Reading the interface of a minibinder against a Bacteroides exonuclease domain

The target is 3'-5' exonuclease domain-containing protein 2 from Bacteroides sp., possibly just one domain of it.

Target sequence: MFKATIEKEDLRSLPLEAFQGEIHVIDTSAGVKKYLPILLKENLLGFDTETRPAFKKGQKNTVALLQFSTEFHAFLFRISSVGLPDQLIHLLENEDIKKIGAAVHDDLIELKAVREFQQAGFFDLQKYVEAFGIENKAVAKMAGIVLGFRISKSQQLSNWDAEALSEPQKLYAATDAWACYKIYSELQNYRLK

The binder is a 63-residue minibinder with three helices.

Starting sequence: RRFRDNPDDDDEDLEEALRRFARNNPKAARAFLAALDNPGDPDDRAFAAAFIRYIRRRLYKHS

The target's site includes a loop running through Pro53, Phe55 and Lys57, another from Lys153 to Asn159, and the acidic Asp48, Asp106 and Asp107. All structures and outcomes here are computed, and none has been checked by experiment. Each step alters the reference, meaning the best design so far, and is judged against it.

What does N6E+R20N do, in the binder's opening loop and first helix? It is predicted to be neutral. Binder Asn6 only grazes target Lys137, and glutamate finds no steady partner. Asn20 gives up the arginine's hydrogen bond to target Gln156 and its packing on Leu157. Binder Ile55 and Tyr60 gain contacts, which may compensate.

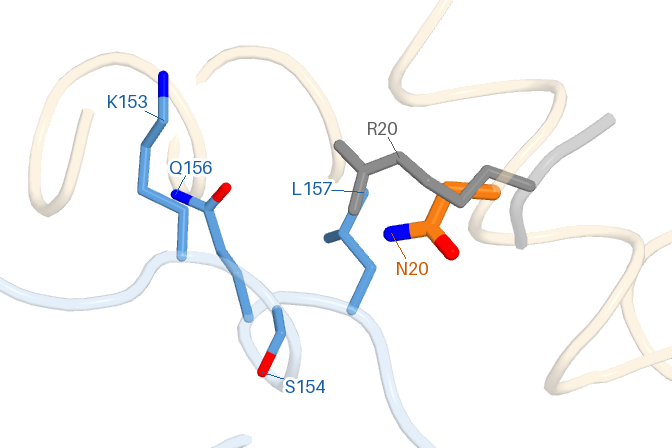
R20N near target Lys153, Ser154, Gln156 and Leu157, with the old side chain gray, the new one orange and the target blue. Dashes in these pictures mark polar contacts in a single prediction; the text follows the consensus of the predictions, so the two can differ.

How does R58I+L59M, in the third helix, compare? It ranks about the same. Isoleucine loses the salt bridge from binder Arg58 to target Glu50, but keeps the backbone hydrogen bond to Gln156 and the packing on Leu157, neither of which needs a charge. Binder position 59 stays marginal.

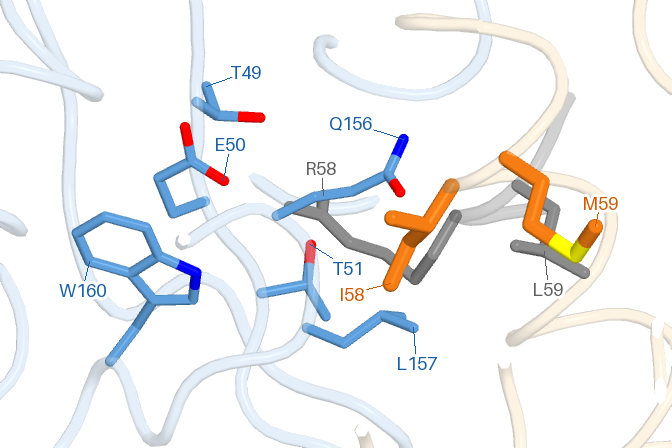
R58I+L59M beside target Glu50, Gln156 and Leu157.

And D8S+R58Q? Predicted affinity holds level. Serine drops the contacts that binder Asp8 makes from the opening loop to target Asn136, Lys137, Ala138 and Lys141. Gln58 keeps the same backbone bond and packing as isoleucine, again suggesting that the bridge to target Glu50 is dispensable.

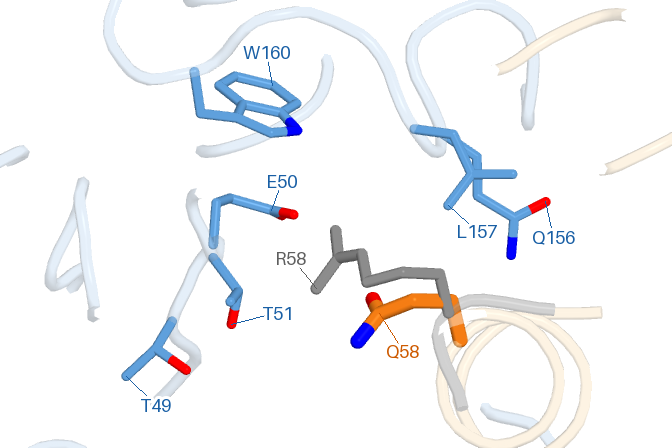
R58Q beside target Glu50, Gln156 and Leu157.

What follows from K27E, a charge reversal in the second helix? The modelled interface is no better or worse. Both side chains lie against target Phe55, probably through their hydrocarbon stems, leaving the charged tip with little role.

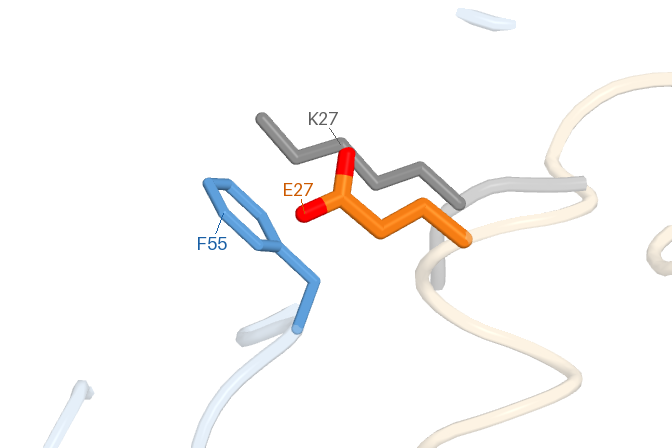
K27E next to target Phe55.

Where does R20S+K61W lead? The design ranks worse, and the model cannot place it reliably. In the reference, binder Lys61, late in the third helix, bridges target Asp48 and Asp107, which a bulky, uncharged tryptophan cannot do. Since an earlier Arg20 replacement is tolerated, position 61 is the likelier cause, though this pair cannot prove it.

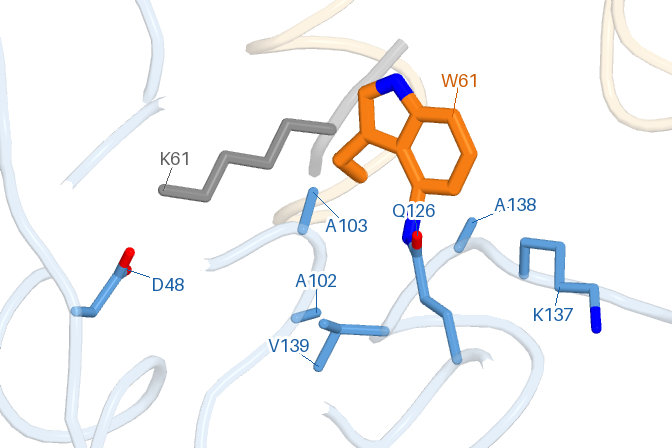
K61W near target Asp48, Ala102, Ala103 and Val139.

What about F47E, in the third helix? This change is expected to reduce affinity, and it leaves the binding pose uncertain. Binder Phe47 rests along target Ala54, Phe55, Lys56 and Lys57. Glutamate might seem to suit the lysines, but this loop apparently favors a broad nonpolar surface.

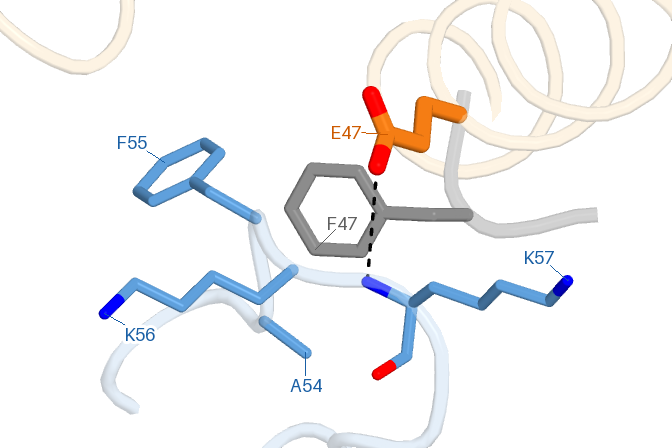
F47E against target Ala54, Phe55, Lys56 and Lys57.

How does D11N+R20H fare? The ranking hardly moves. In the opening loop, Asn11 loses the aspartate's salt bridge to target Lys8. Binder His20 still packs on target Leu157 but makes no hydrogen bond to Gln156.

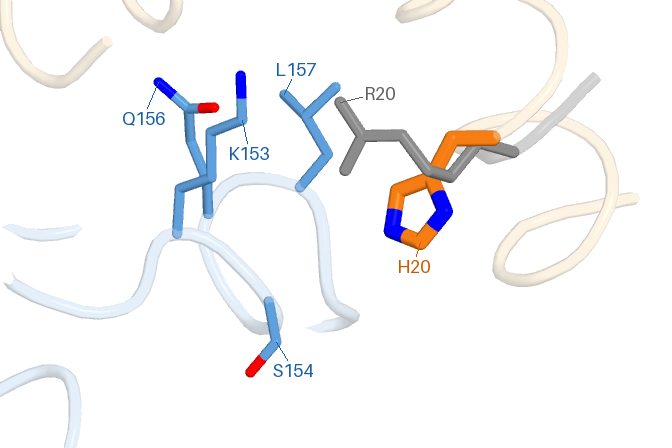
R20H near target Lys153, Gln156 and Leu157.

And D11G on its own? It is predicted to be neutral. Glycine removes both the packing and the salt bridge with target Lys8, so this ion pair seems to contribute little, as is common for exposed charges on loops.

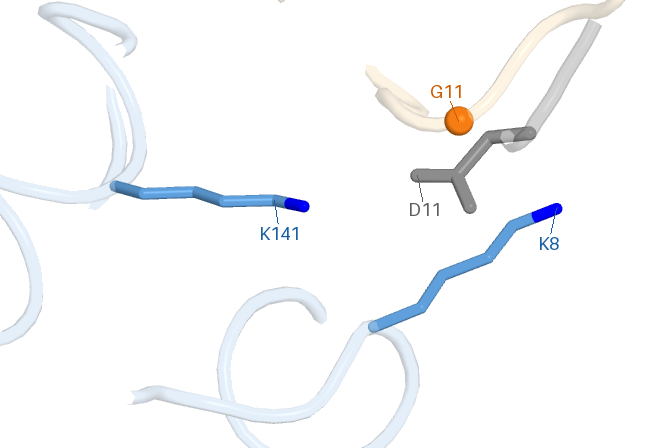
D11G with target Lys8 and Lys141.

What happens with S63G, at the binder's C-terminus? The modelled interface improves, and this design becomes the reference. The serine's hydrogen bond to target Gln156 disappears, and glycine only brushes its neighbours. Elsewhere, binder Ile55 meets target Leu157, binder Asp8 bridges to target Lys141, and binder Arg58 exchanges target Glu50 for a hydrogen bond to Thr51. A smaller, more flexible end may help the helix settle, though these contacts do not establish why.

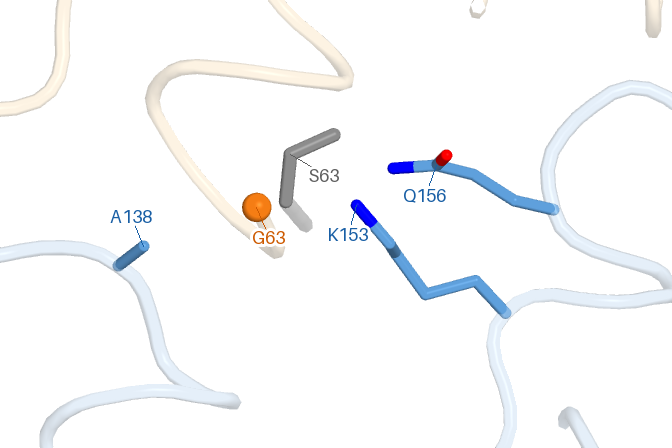
S63G near target Ala138, Lys153 and Gln156.

What does R57A bring to the third helix? Predicted affinity is essentially unchanged. Binder Arg57 forms salt bridges with target Asp106 and Glu110, and alanine reaches neither. Attractive as those pairs look, they may barely repay the cost of shedding water.

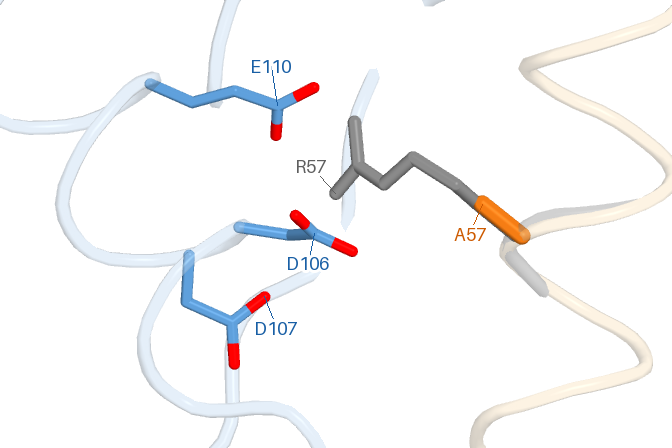
R57A facing target Asp106, Asp107 and Glu110.

How about E12K, in the opening loop? It ranks alongside the reference. Neither side chain holds a steady contact with the target. Binder Asp8 loses bonds to target Asn136, Lys137 and Lys141 without evident cost.

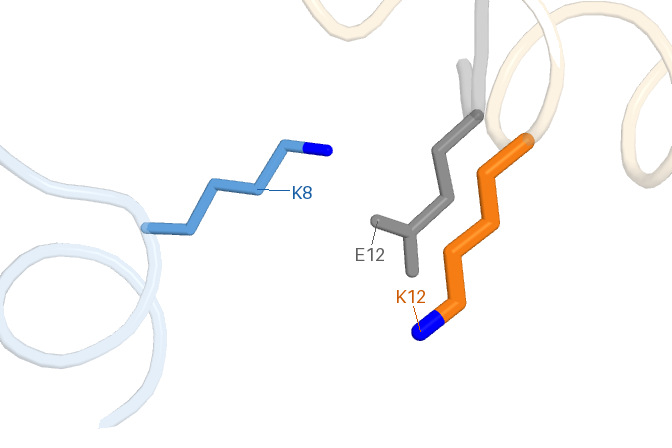
E12K with target Lys8.

What comes of R20I? The change is predicted to be neutral. Binder Arg20 hydrogen-bonds to target Gln156 but sits close to the like charge of Lys153. Isoleucine removes both features and packs on Gln156, so loss and relief may cancel.

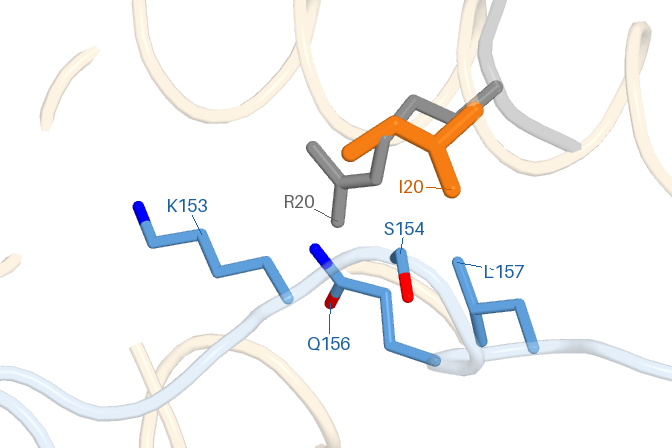
R20I near target Lys153, Gln156 and Leu157.

And N24F+N25H, where the first helix ends? Predicted affinity increases, and both changes join S63G in the reference. Binder Asn24 touches only target Ser158, whereas phenylalanine also covers Gln155 and Leu157. Binder His25 keeps the hydrogen bond to the backbone of target Leu157 and packs on Phe55 and Asn159. The rings plausibly bury more surface across the two target loops, but their separate shares are unknown.

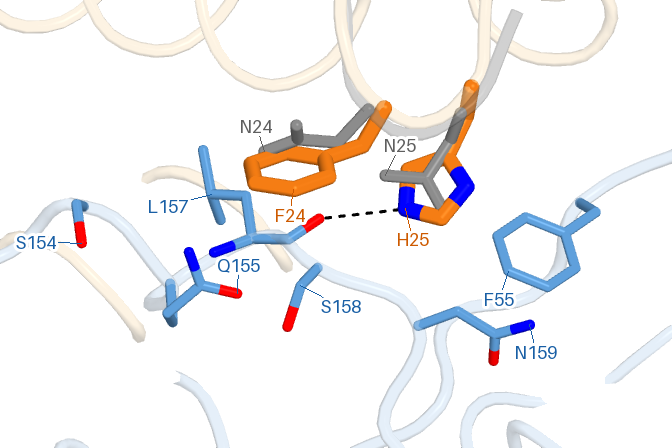
N24F+N25H among target Phe55, Gln155, Leu157, Ser158 and Asn159.

What is the effect of R20F+F24Y, both in the first helix? The modelled interface deteriorates sharply. Binder Phe20 holds none of the arginine's contacts with target Lys153, Gln156 and Leu157. Binder Tyr24 hydrogen-bonds to target Gln155 and the Ser154 backbone, but leaves Leu157. Other replacements at position 20 are tolerated, which casts suspicion on the added hydroxyl, yet neither change is tested alone.

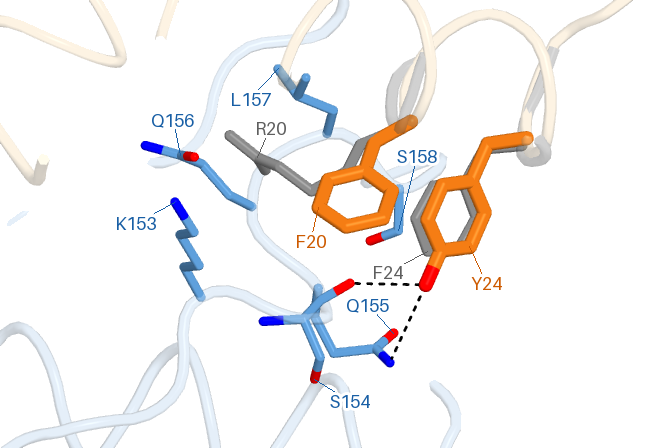
R20F+F24Y along the target loop from Lys153 to Ser158.

How does D8G+D10S play out in the opening loop? It is expected to enhance affinity, and both changes enter the reference. Neither new residue keeps a steady target contact, so the salt bridges from binder Asp8 to target Lys141 and from binder Asp10 to target Lys8 vanish. Binder Asp9 takes over hydrogen bonds to target Asn136 and the Lys137 backbone. Perhaps a more flexible, less crowded run of acids fits better, but the contacts leave the gain largely unexplained.

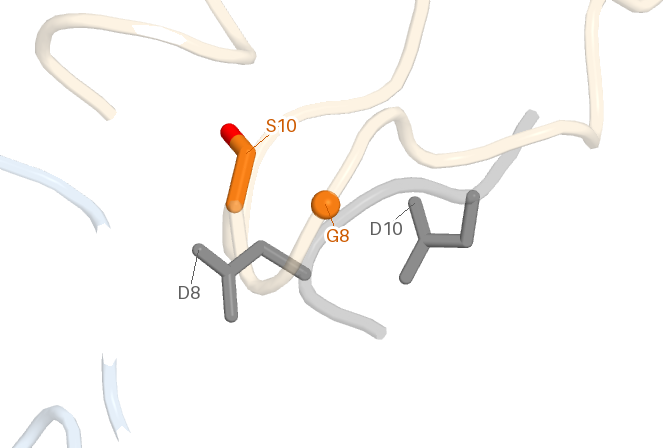
D8G+D10S with the old binder laid onto the new pose and no target residue close enough to draw.

What does K61L do? It ranks far worse. Leucine retains the packing on target Ala102 and the backbone hydrogen bond to Val139, and adds contact with Ala103, but loses the salt bridges to Asp48 and Asp107. Leaving these acids without a positive partner is the likely cost, consistent with the earlier tryptophan result.

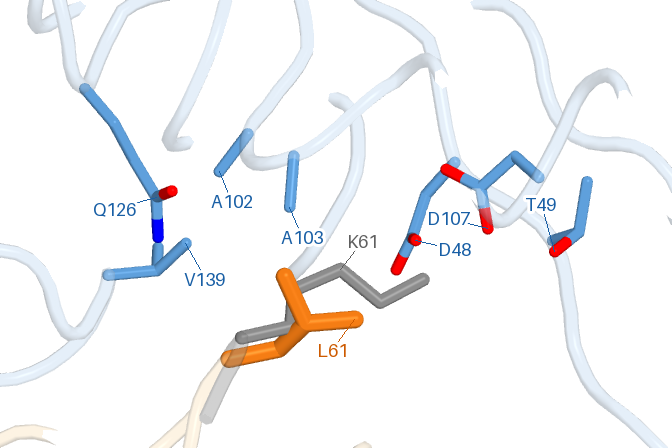
K61L among target Asp48, Ala102, Ala103, Asp107 and Val139.

The best design overall carries D8G+D10S+N24F+N25H+S63G. It ranks far better than the start, and its interface is predicted with confidence.

Final sequence: RRFRDNPGDSDEDLEEALRRFARFHPKAARAFLAALDNPGDPDDRAFAAAFIRYIRRRLYKHG

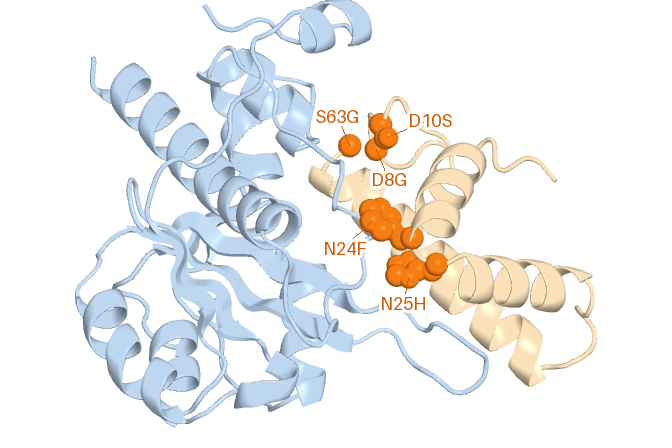
The final complex, with the target pale blue, the binder pale orange and side chains that differ from the start as orange spheres.

What, then, does this target want? The predictions favor a positive side chain at binder position 61, where lysine meets target Asp48 and Asp107, and a nonpolar ring at position 47, against the target's Phe55 loop. They favor binder Phe24 and His25 as a pair, covering target Leu157 and Phe55. Binder Phe21, Tyr54 and Ile55 share that nonpolar patch, although they are never varied. Small residues are preferred at binder position 63 and, jointly, at 8 and 10.

The charges at binder positions 11, 12, 27, 57 and 58 appear negotiable, and position 20 accepts several side chains. The predictions argue against a hydrophobic replacement for binder Lys61, an acid at 47, and the combination of Phe20 with Tyr24.